# Side-chain changes in a minibinder against a Dietzia LysR family regulator

The target was a LysR family transcriptional regulator from an unclassified Dietzia, possibly a single domain of that protein.

Target sequence: MSMNLGVHHLRAIVAVAHHRSFTLAAAELGVAQSSLSRTVLEAERRLRTPLFQRSTRRVLLTSDGEAVVTVARGVIEHVDTGLAHIEGYLAGTRGSITIATLPSLAATLLPPMIRVYQRLHPDVAVHVEDNLSDQVTEHLRSGRADLALTTHPGEGRSGHGSGGGAGDDS

Starting binder: MSEEEKEFIEEAEDYIKELFKEYFGYEDVQLELIKDEDDEEPPYVRIRFKDKNNPDEEILIIFRKEVFYEFAKKLIEERNQ

Modelled complex:
């Protein structure tokens, strides 16, 4: 049996869980609090289980709510990634490109490359976003950027990124 | 990946190497198709070359594959003028 949930239901549930507040979640989503509350109740009805505890002053998830929110976050991420991909495709056909990069590359390497590209394609607008290194890959994955410029420091001290950023040198 | 995609990537790689050498003086530019076995991530194209200003570092330019195709098409069309 299909649960017949929409992405707007999943966004509502995840926002309420994140903020632990219907008021703050409604503000984030740009809707009235009463509308958000109705969306969450409809989602609970379609899932045939409460996701939030009803008799507390605080917004608390049920155990079913915890499980649903975990899955819903993953689904929302895939939807957002797909939509960002579509936007990147359309931007390429409409003469716009967004580059996620590091400040050092934006100041040194990127300007001459942009000049060459724009000389060949003068109708393409180029947008550059300076980012922290951990955000550059995420912006590419989400489709917020069409391409990423970053560095690889020669695989760190051991040739592999052991410990993530911990103990990293410059 | 289809045979047509492979041929296009190879043509694009040759031209990109030529442009990087001619316009920016990079000699050792590599283009890699990055496949992810995770169904949640789309494939990527990565251009990799050594940073002239920091020889111990490599510069990575990473495109989503579809975005790379559109850029490469525009570059190859310009080549034919």
């Amino acid at each position: 049996m299909s649960m017949n949930l929409g992405v707007h239901h999943l966004r509502a549930i995840v926002a309420v869980a994140h903020h632990r507040s219907f008021t703050l979640a409604a503000a984030e989503l740009g809707v009235a609090q009463s509308s958000l509350s109705r969306t969450v109740l409809e989602a609970e009805r379609r899932l045939r289980t409460p996701l939030f505890q009803r008799s507390t002053r605080r917004v608390l998830l049920t155990s079913d709510g915890e499980a649903v929110v975990t899955v819903a976050r993953g689904v929302i991420e895939h939807v957002d990634t797909g939509l960002a991909h579509i936007e990147g495709y359309l931007a390429g056909t409409r003469g716009s490109i967004t580059i996620a990069t590091l400040p050092s590359l934006a100041a040194t390497l990127l300007p001459p490359m942009i000049r060459v590209y724009q000389r060949l394609h003068p109708d393409v607008a180029v947008h550059v976003e300076d980012n922290l290194s951990d955000q550059v890959t995420e912006h590419l994955r989400s489709g917020r950027a069409d391409l990423a410029l970053t560095t690889h420091p020669g695989e760190g001290r051991s040739g592999h990124g052991s410990g993530g950023g911990a103990g990293d040198d410059s | 990946m289809s045979e047509e995609e492979k041929e296009f990537i190879e043509e694009a790689e040759d031209y990109i190497k030529e442009l990087f050498k001619e316009y920016f003086g990079y000699e050792d530019v590599q283009l890699e198709l990055i496949k992810d076995e995770d169904d949640e991530e789309p494939p990527y194209v990565r251009i990799r070359f050594k940073d002239k200003n920091n020889p111990d570092e490599e510069i990575l330019i990473i495109f989503r594959k579809e975005v790379f195709y559109e850029f490469a098409k525009k570059l190859i069309e310009e080549r034919n003028q």

All structures and effects described here were predicted computationally, and none was measured in an experiment.

## The binder's third strand and nearby loops

Step 1 introduced Glu58Gly and Glu78Lys into the starting binder, the first template. Glu58, in the third strand, formed a backbone hydrogen bond with target His152, while Glu78, in the second helix, grazed target Leu120 and His121. The predicted effect was neutral, and the template was kept. Gly58 retained the bond, which needs no side chain, and Lys78 rested against Leu120.

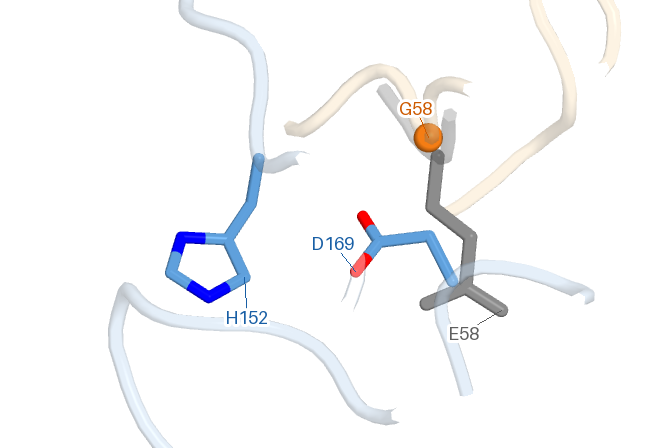
Glu58Gly is shown with target His152 and Asp169, with the old side chain in gray, the new in orange and target residues in blue. Each close-up shows one of several predicted models, with close polar atoms joined by dashes; the text follows the consensus of the predictions, so the two can differ.

Step 2 combined Glu40Gly and Phe49Met. Glu40, in a loop, brushed target Arg141, and Phe49, in the second strand, lay against target Leu109 and Met113. Predicted affinity was essentially unchanged, so neither change was adopted. Both positions lost contact, but binder Ile59 reached target Leu105, which may have compensated.

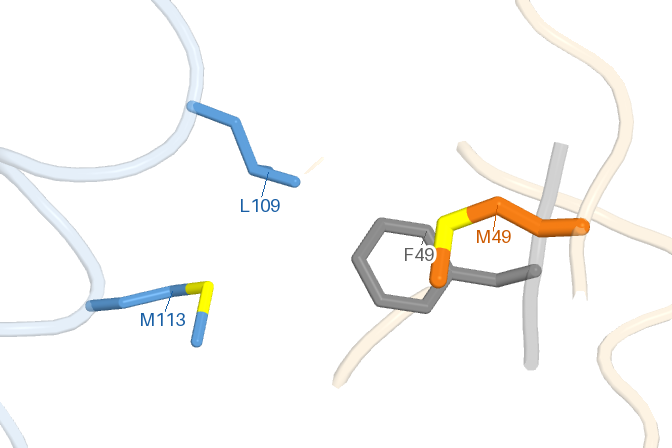
Phe49Met is shown with target Leu109 and Met113.

Step 3 tested Glu57Ile and Ile59Val. Loop residue Glu57 skimmed target Thr151, His152 and Pro153, and strand residue Ile59 touched target Leu109. The variant ranked level with the template and was set aside. Ile57 met Thr151, while Val59 held Leu109 and added target Leu149, suggesting that either branched hydrophobic residue suited position 59.

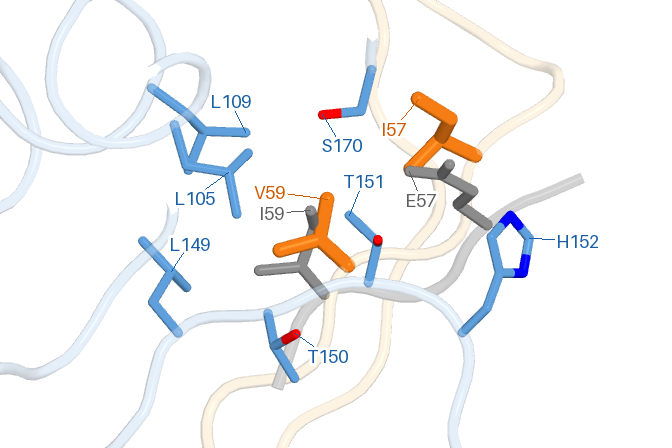
Glu57Ile and Ile59Val are shown with target residues including Leu109, Leu149 and Thr151.

Step 4 made the changes Glu41Tyr and Glu66Tyr. Glu41, in a loop, had no lasting contact, and Glu66, in the second helix, leaned on target His85. The pair was computed to be favorable and gave the new template. Tyr41 settled against target Arg141 and Tyr66 against target Tyr89. Aromatic rings pair well with both arginine and other rings, so added contact surface was a plausible cause.

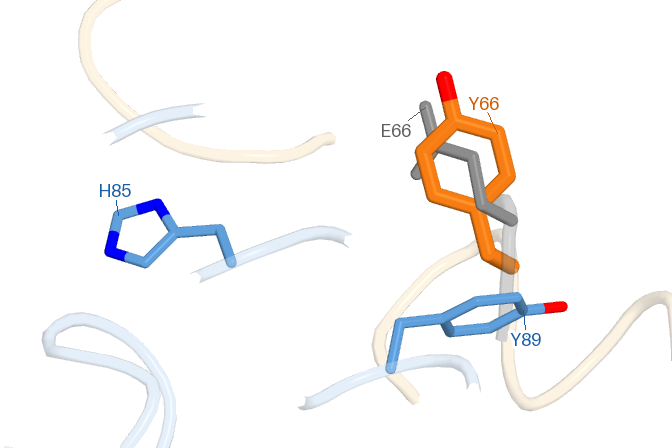
Glu66Tyr is shown with target His85 and Tyr89.

## The binder's helices and central strand contacts

In step 5, Phe24Leu was paired with Val67Ala. Phe24, in the first helix, covered target Pro112 and Met113, and Val67, in the second, touched target Asp146. The variant ranked worse and was dropped. Leu24 kept the same partners, Ala67 scarcely reached Asp146, and binder Phe20 lost Met113. The smaller side chains probably filled the interface less well, despite new contacts from binder residues 40 to 42.

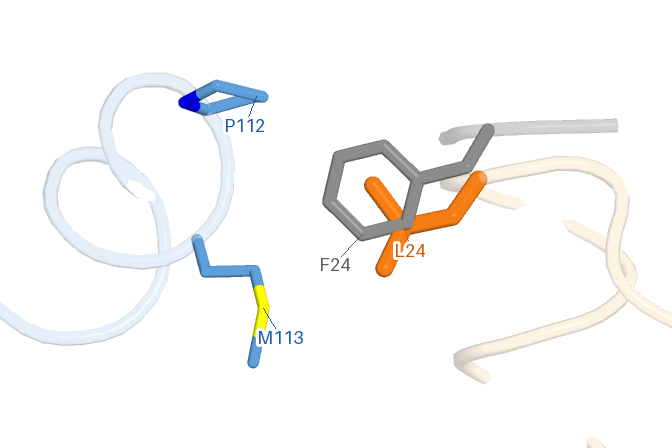
Phe24Leu is shown with target Pro112 and Met113.

Step 6 comprised Leu60Ser, Arg64Phe and Lys74Ile. In the third strand, Leu60 contacted target Thr150 and His152, and Arg64 hydrogen-bonded to the backbone of target Leu140 and Asp146. Helix residue Lys74 lay along target Leu120 and His121. Predicted affinity was much lower, and the template stood. In the repositioned binder, Ser60 kept only a backbone bond to Thr150, Phe64 traded hydrogen bonds for contact with target His85 and Leu140, and Ile74 lost Leu120. Any of these losses could have contributed.

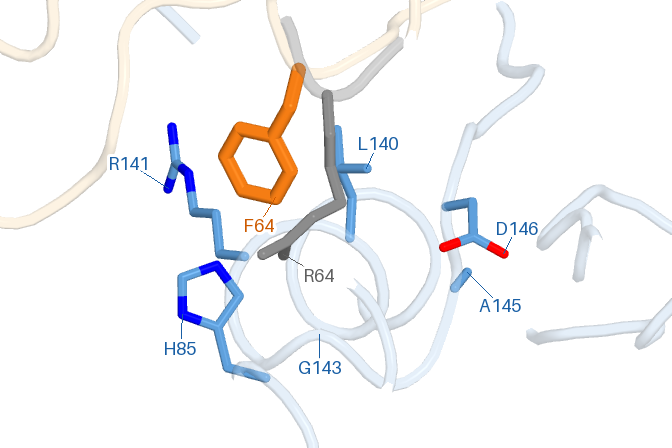
Arg64Phe is shown with target residues including His85, Leu140 and Asp146.

Step 7 brought together Phe20Asn, Tyr26Gln and Glu78Met. Phe20, in the first helix, touched target Met113, and Tyr26, in the following loop, touched target Leu109. Glu78 lay against target Leu120 and, in this template, formed a salt bridge with target Arg119. The predicted effect was strongly negative, so the set was discarded. Asn20 and Gln26 lost contact, Met78 kept only Leu120, and the binder moved. Since position 78 had tolerated lysine, stripping aromatic cover from the hydrophobic patch seemed the likelier cause.

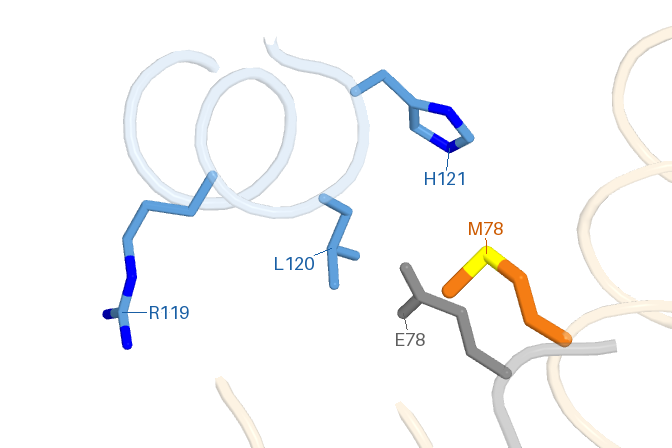
Glu78Met is shown with target Arg119, Leu120 and His121.

Step 8 introduced Leu60Tyr, Ile61Val and Lys73Glu. Leu60 touched target Thr150 and His152, Ile61 touched target Met113 and Leu149, and Lys73, in the second helix, had no regular partner. These changes were expected to help and were carried forward. Tyr60 extended to target Thr151 and Pro153, Val61 kept the same partners, and Glu73 stayed free. The binder shifted, losing backbone bonds from its residues 56 and 58. The ring's wider reach may have offset that loss, but no single change could be credited.

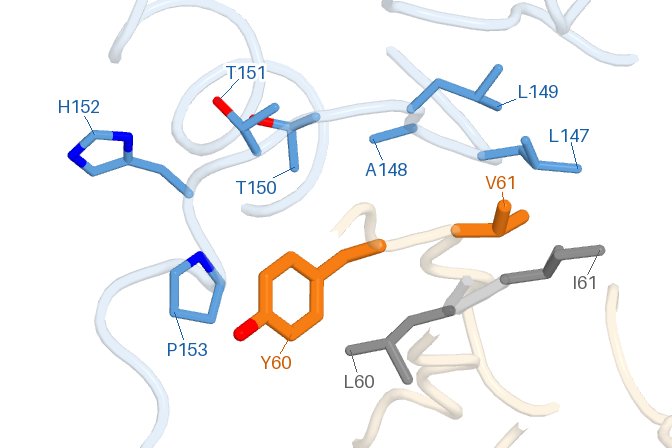
Leu60Tyr and Ile61Val are shown with the target segment from Leu147 to Pro153.

## The rim of the interface

Step 9 tested Ile34Asp and Leu75Phe. Ile34, in the first strand, made no consistent contact, while Leu75, in the second helix, touched target Leu120. The combination was computed to be unfavorable and was not kept. Asp34 grazed target Arg157 and Ser158, and Phe75 turned to target Tyr117 and His121. The bulkier ring may have displaced the binder, whose Leu19 and Ile59 lost target Val116 and Leu105, respectively.

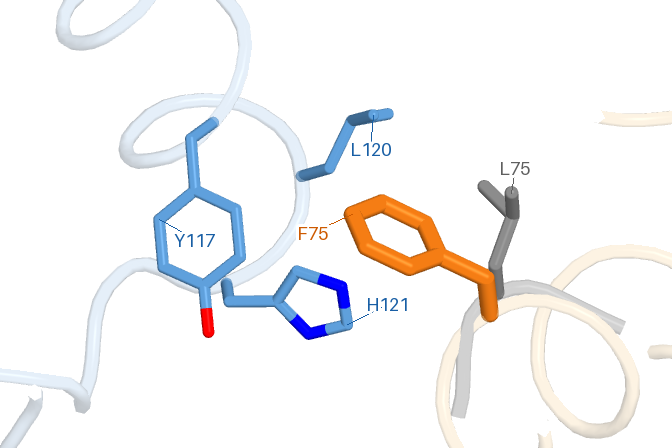
Leu75Phe is shown with target Tyr117, Leu120 and His121, with the old binder overlaid on the new pose.

Step 10 applied Met1Val and Ile34Thr, both at positions without lasting target contact. Predicted affinity held about level, and the template remained. Although the binder moved, neither new residue engaged the target, which probably explained the tolerance.

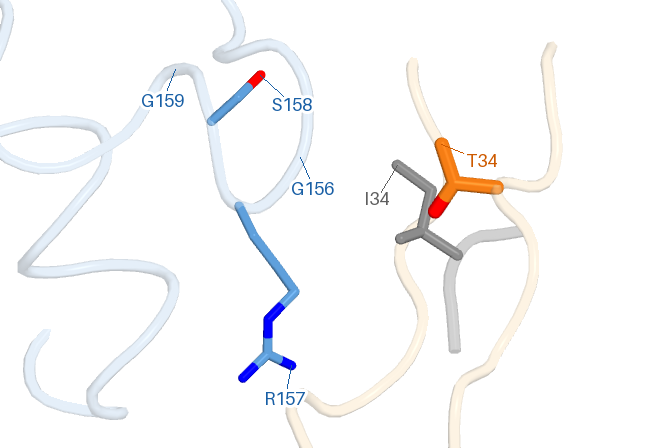
Ile34Thr is shown with target Gly156, Arg157, Ser158 and Gly159.

Step 11 combined Tyr23Glu, Tyr60Phe and Glu70Asp. Tyr23, in the first helix, touched target Val116, and Tyr60 spanned target Thr150 to Pro153. Glu70, in the second helix, lay against target Gly92, Thr93 and His121. The predicted effect was positive, making this variant the template. Glu23 formed a salt bridge with target Arg119, Asp70 hydrogen-bonded to His121, and Phe60 kept Thr151, Pro153 and the backbone bond to Thr150. The new polar pairings plausibly drove the gain, even though the shifted binder brought its Arg79 near the like-charged Arg119.

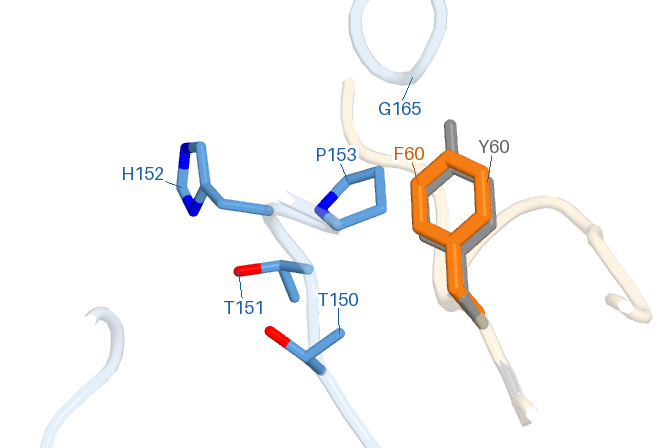
Tyr60Phe is shown with target residues including Thr150, Thr151, His152 and Pro153.

## Loop and strand positions near target Arg141 and Thr150

Step 12 made the loop changes Tyr41Ile and Glu57Asn. Tyr41 rested on target Arg141, and Glu57 brushed target Thr151. The variant ranked neither better nor worse and was not adopted. The binder shifted, with Ile41 only skimming Arg141 and Asn57 out of contact. This suggested that Tyr41 was dispensable and that Tyr66 had mattered more in step 4.

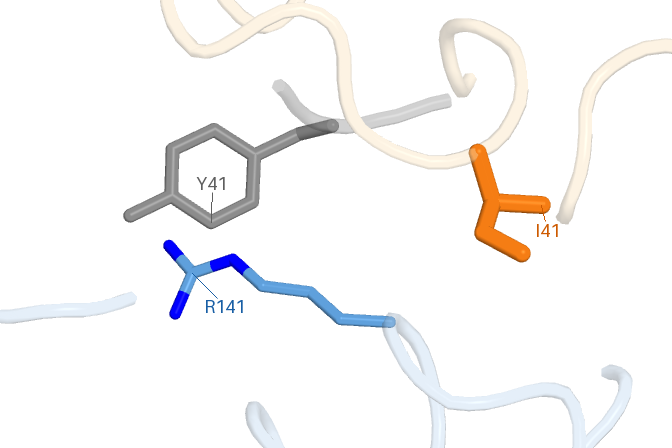
Tyr41Ile is shown with target Arg141, with the old binder superimposed on the new pose.

Step 13 restored starting residues through Phe60Leu and Val61Ile. Phe60 touched target Thr151 and Pro153, and Val61 touched target Met113 and Leu149. The reversal was computed to be neutral, leaving the template in place. Leu60 returned to target Thr150 and His152, Ile61 kept the same partners, and binder residues 56 and 58 regained their backbone bonds. The strand apparently had comparable ways to sit, so the ring alone did not readily explain step 8.

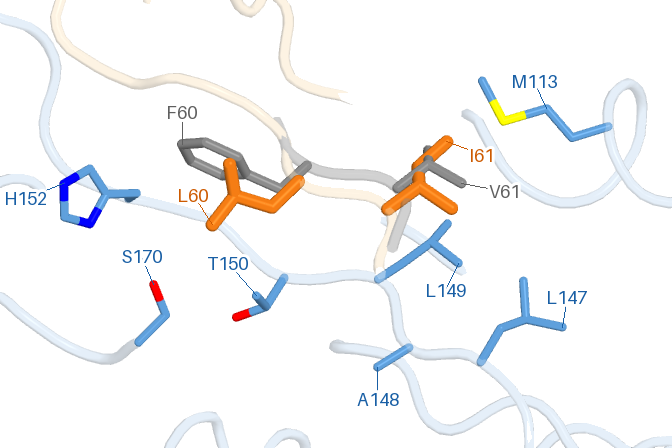
Phe60Leu and Val61Ile are shown with target residues including Met113, Leu149, Thr150 and His152.

Step 14 paired Phe60Leu with Val67Ser. Phe60 again started against target Thr151 and Pro153, while Val67 grazed target Gly88 and Asp146. The changes were expected neither to help nor to hurt, and were left out. As the binder moved, Leu60 met target Thr150 and His152, and Ser67 hydrogen-bonded to target Glu87. Tolerance of a small residue at 67 pointed tentatively to Phe24Leu as the liability in step 5.

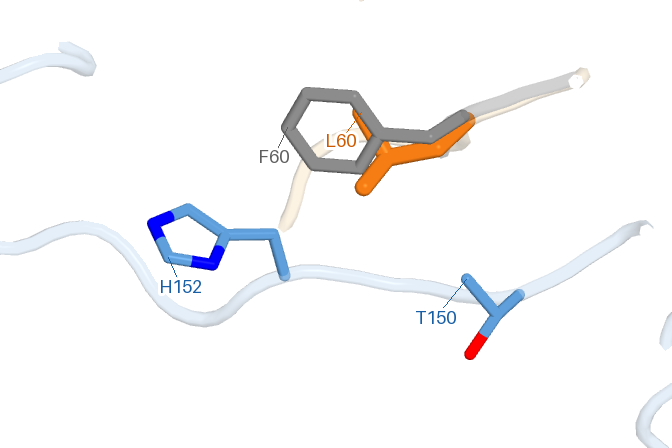
Phe60Leu is shown with target Thr150 and His152, with the old binder overlaid on the new pose.

## Binder residues facing target Pro112 to His121

Step 15 tested Glu57Asp and Glu78Pro. Glu57 lightly touched target Thr151, and Glu78 contacted target Leu120 and formed a salt bridge with target Arg119. Predicted affinity was lower, and the template was retained. Asp57 made no contact, and Pro78 lost the bridge and most of its hold on Leu120. Position 57 had accepted other residues, so proline, which disrupts helical hydrogen bonding, was the likelier cause.

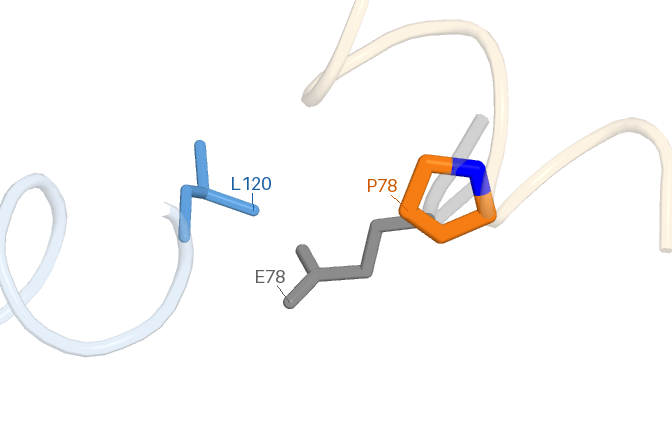
Glu78Pro is shown with target Leu120, with the old binder superimposed on the new pose.

Step 16 introduced Phe24Lys, Gln30His and Arg46Tyr. Phe24 covered target Pro112, Met113 and Val116, and Gln30, in the first strand, was free. Arg46, in the second strand, formed a salt bridge with target Glu155. The variant ranked far worse and was rejected. Lys24 and His30 made no contact, Tyr46 touched target Pro153, and binder Glu23 lost target Arg119 as the binder shifted. Lysine probably suited the hydrophobic patch poorly, and the broken salt bridges may have added to the cost.

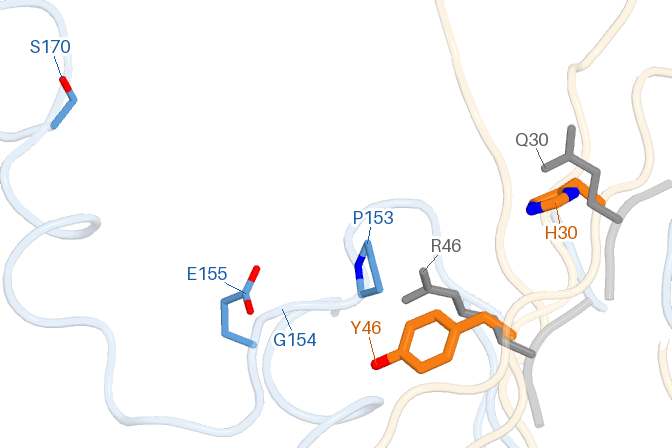
Arg46Tyr and Gln30His are shown with target residues including Pro153, Gly154 and Glu155.

Step 17 comprised Ile62Glu, Phe71Tyr and Lys74Pro. Strand residue Ile62 touched target Leu140 and Pro153 and formed a backbone bond with target Ala148. In the second helix, Phe71 sat among target Val116, Tyr117, Leu120 and His121, and Lys74 touched the last two. The set was expected to hurt and was dropped. Glu62 kept only the backbone bond, Tyr71 exchanged Val116 and Leu120 for target Ile97, and Pro74 lost contact. A charge at a hydrophobic site and a proline within a helix were both plausible causes.

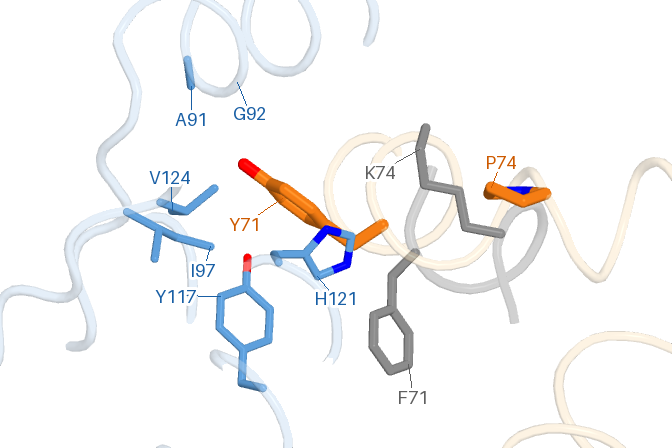
Phe71Tyr and Lys74Pro are shown with target residues including Ile97, Tyr117 and His121, with the old binder overlaid on the new pose.

Step 18 combined Tyr44Ala, Phe63Val and Phe71Asn. Strand residues Tyr44 and Phe63 touched target Leu140 and Leu147, respectively, and Phe71 contacted target Val116, Tyr117, Leu120 and His121. The changes were computed to be highly unfavorable and were not kept. Ala44 lost contact, Val63 held Leu147, and Asn71 only grazed Tyr117 and His121. Removing these rings probably left the interface underfilled, and the displaced binder also lost target Leu105, Met113 and Val116 contacts at other positions.

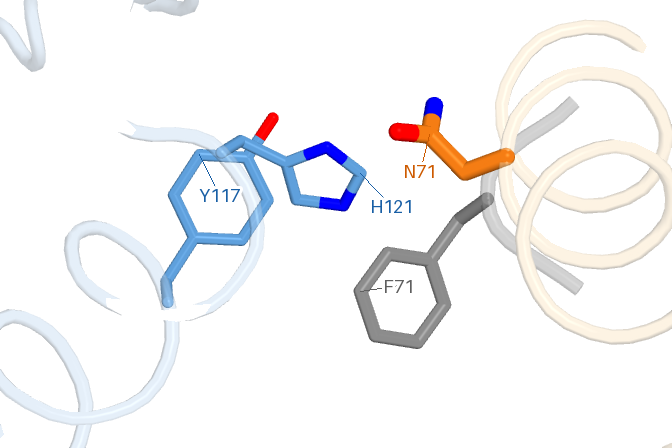
Phe71Asn is shown with target Tyr117 and His121.

## The resulting design and the target's preferences

The best design was the template from step 11, which ranked far better than the start and had a confidently predicted interface. It carried Tyr23Glu, Glu41Tyr, Leu60Phe, Ile61Val, Glu66Tyr, Glu70Asp and Lys73Glu.

Final binder: MSEEEKEFIEEAEDYIKELFKEEFGYEDVQLELIKDEDDEYPPYVRIRFKDKNNPDEEIFVIFRKYVFYDFAEKLIEERNQ

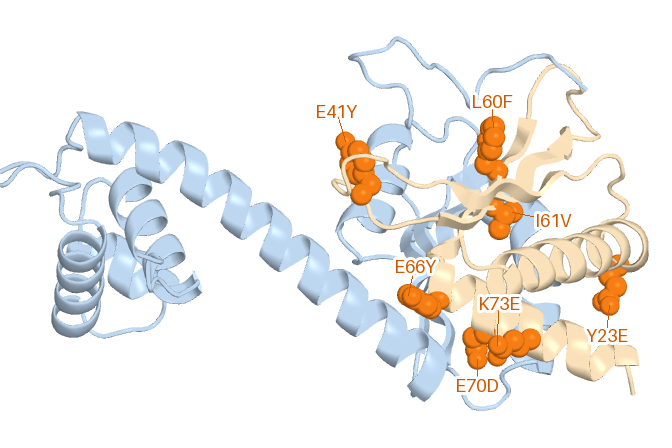
The whole final complex is shown with the target in pale blue, the binder in pale orange and side chains that differ from the start as orange spheres.

The predictions favored a binder strand that formed backbone bonds with target Asp146, Ala148 and Thr150 and presented hydrophobic side chains from positions 59 to 63. Leucine or an aromatic residue served at binder position 60, and valine or isoleucine at 59 and 61. Around this strand, they favored binder Phe24 over target Pro112, Met113 and Val116, Phe71 against target Tyr117 and Leu120, and Tyr66 against target Tyr89, with Phe20, Tyr26 and Tyr44 also retained.

At the edges, the favored design had complementary polar groups: binder Glu23 and Glu78 with target Arg119, Asp70 with target His121, Arg46 with target Glu155, and Arg64 with target Asp146. Binder positions 1, 40, 41, 49, 57 and 58 appeared tolerant. Because changes came in groups, individual contributions remained inferences, but the predictions argued against shrinking the main aromatic residues, placing polar or charged groups on the hydrophobic patches, and putting proline in the binder's second helix.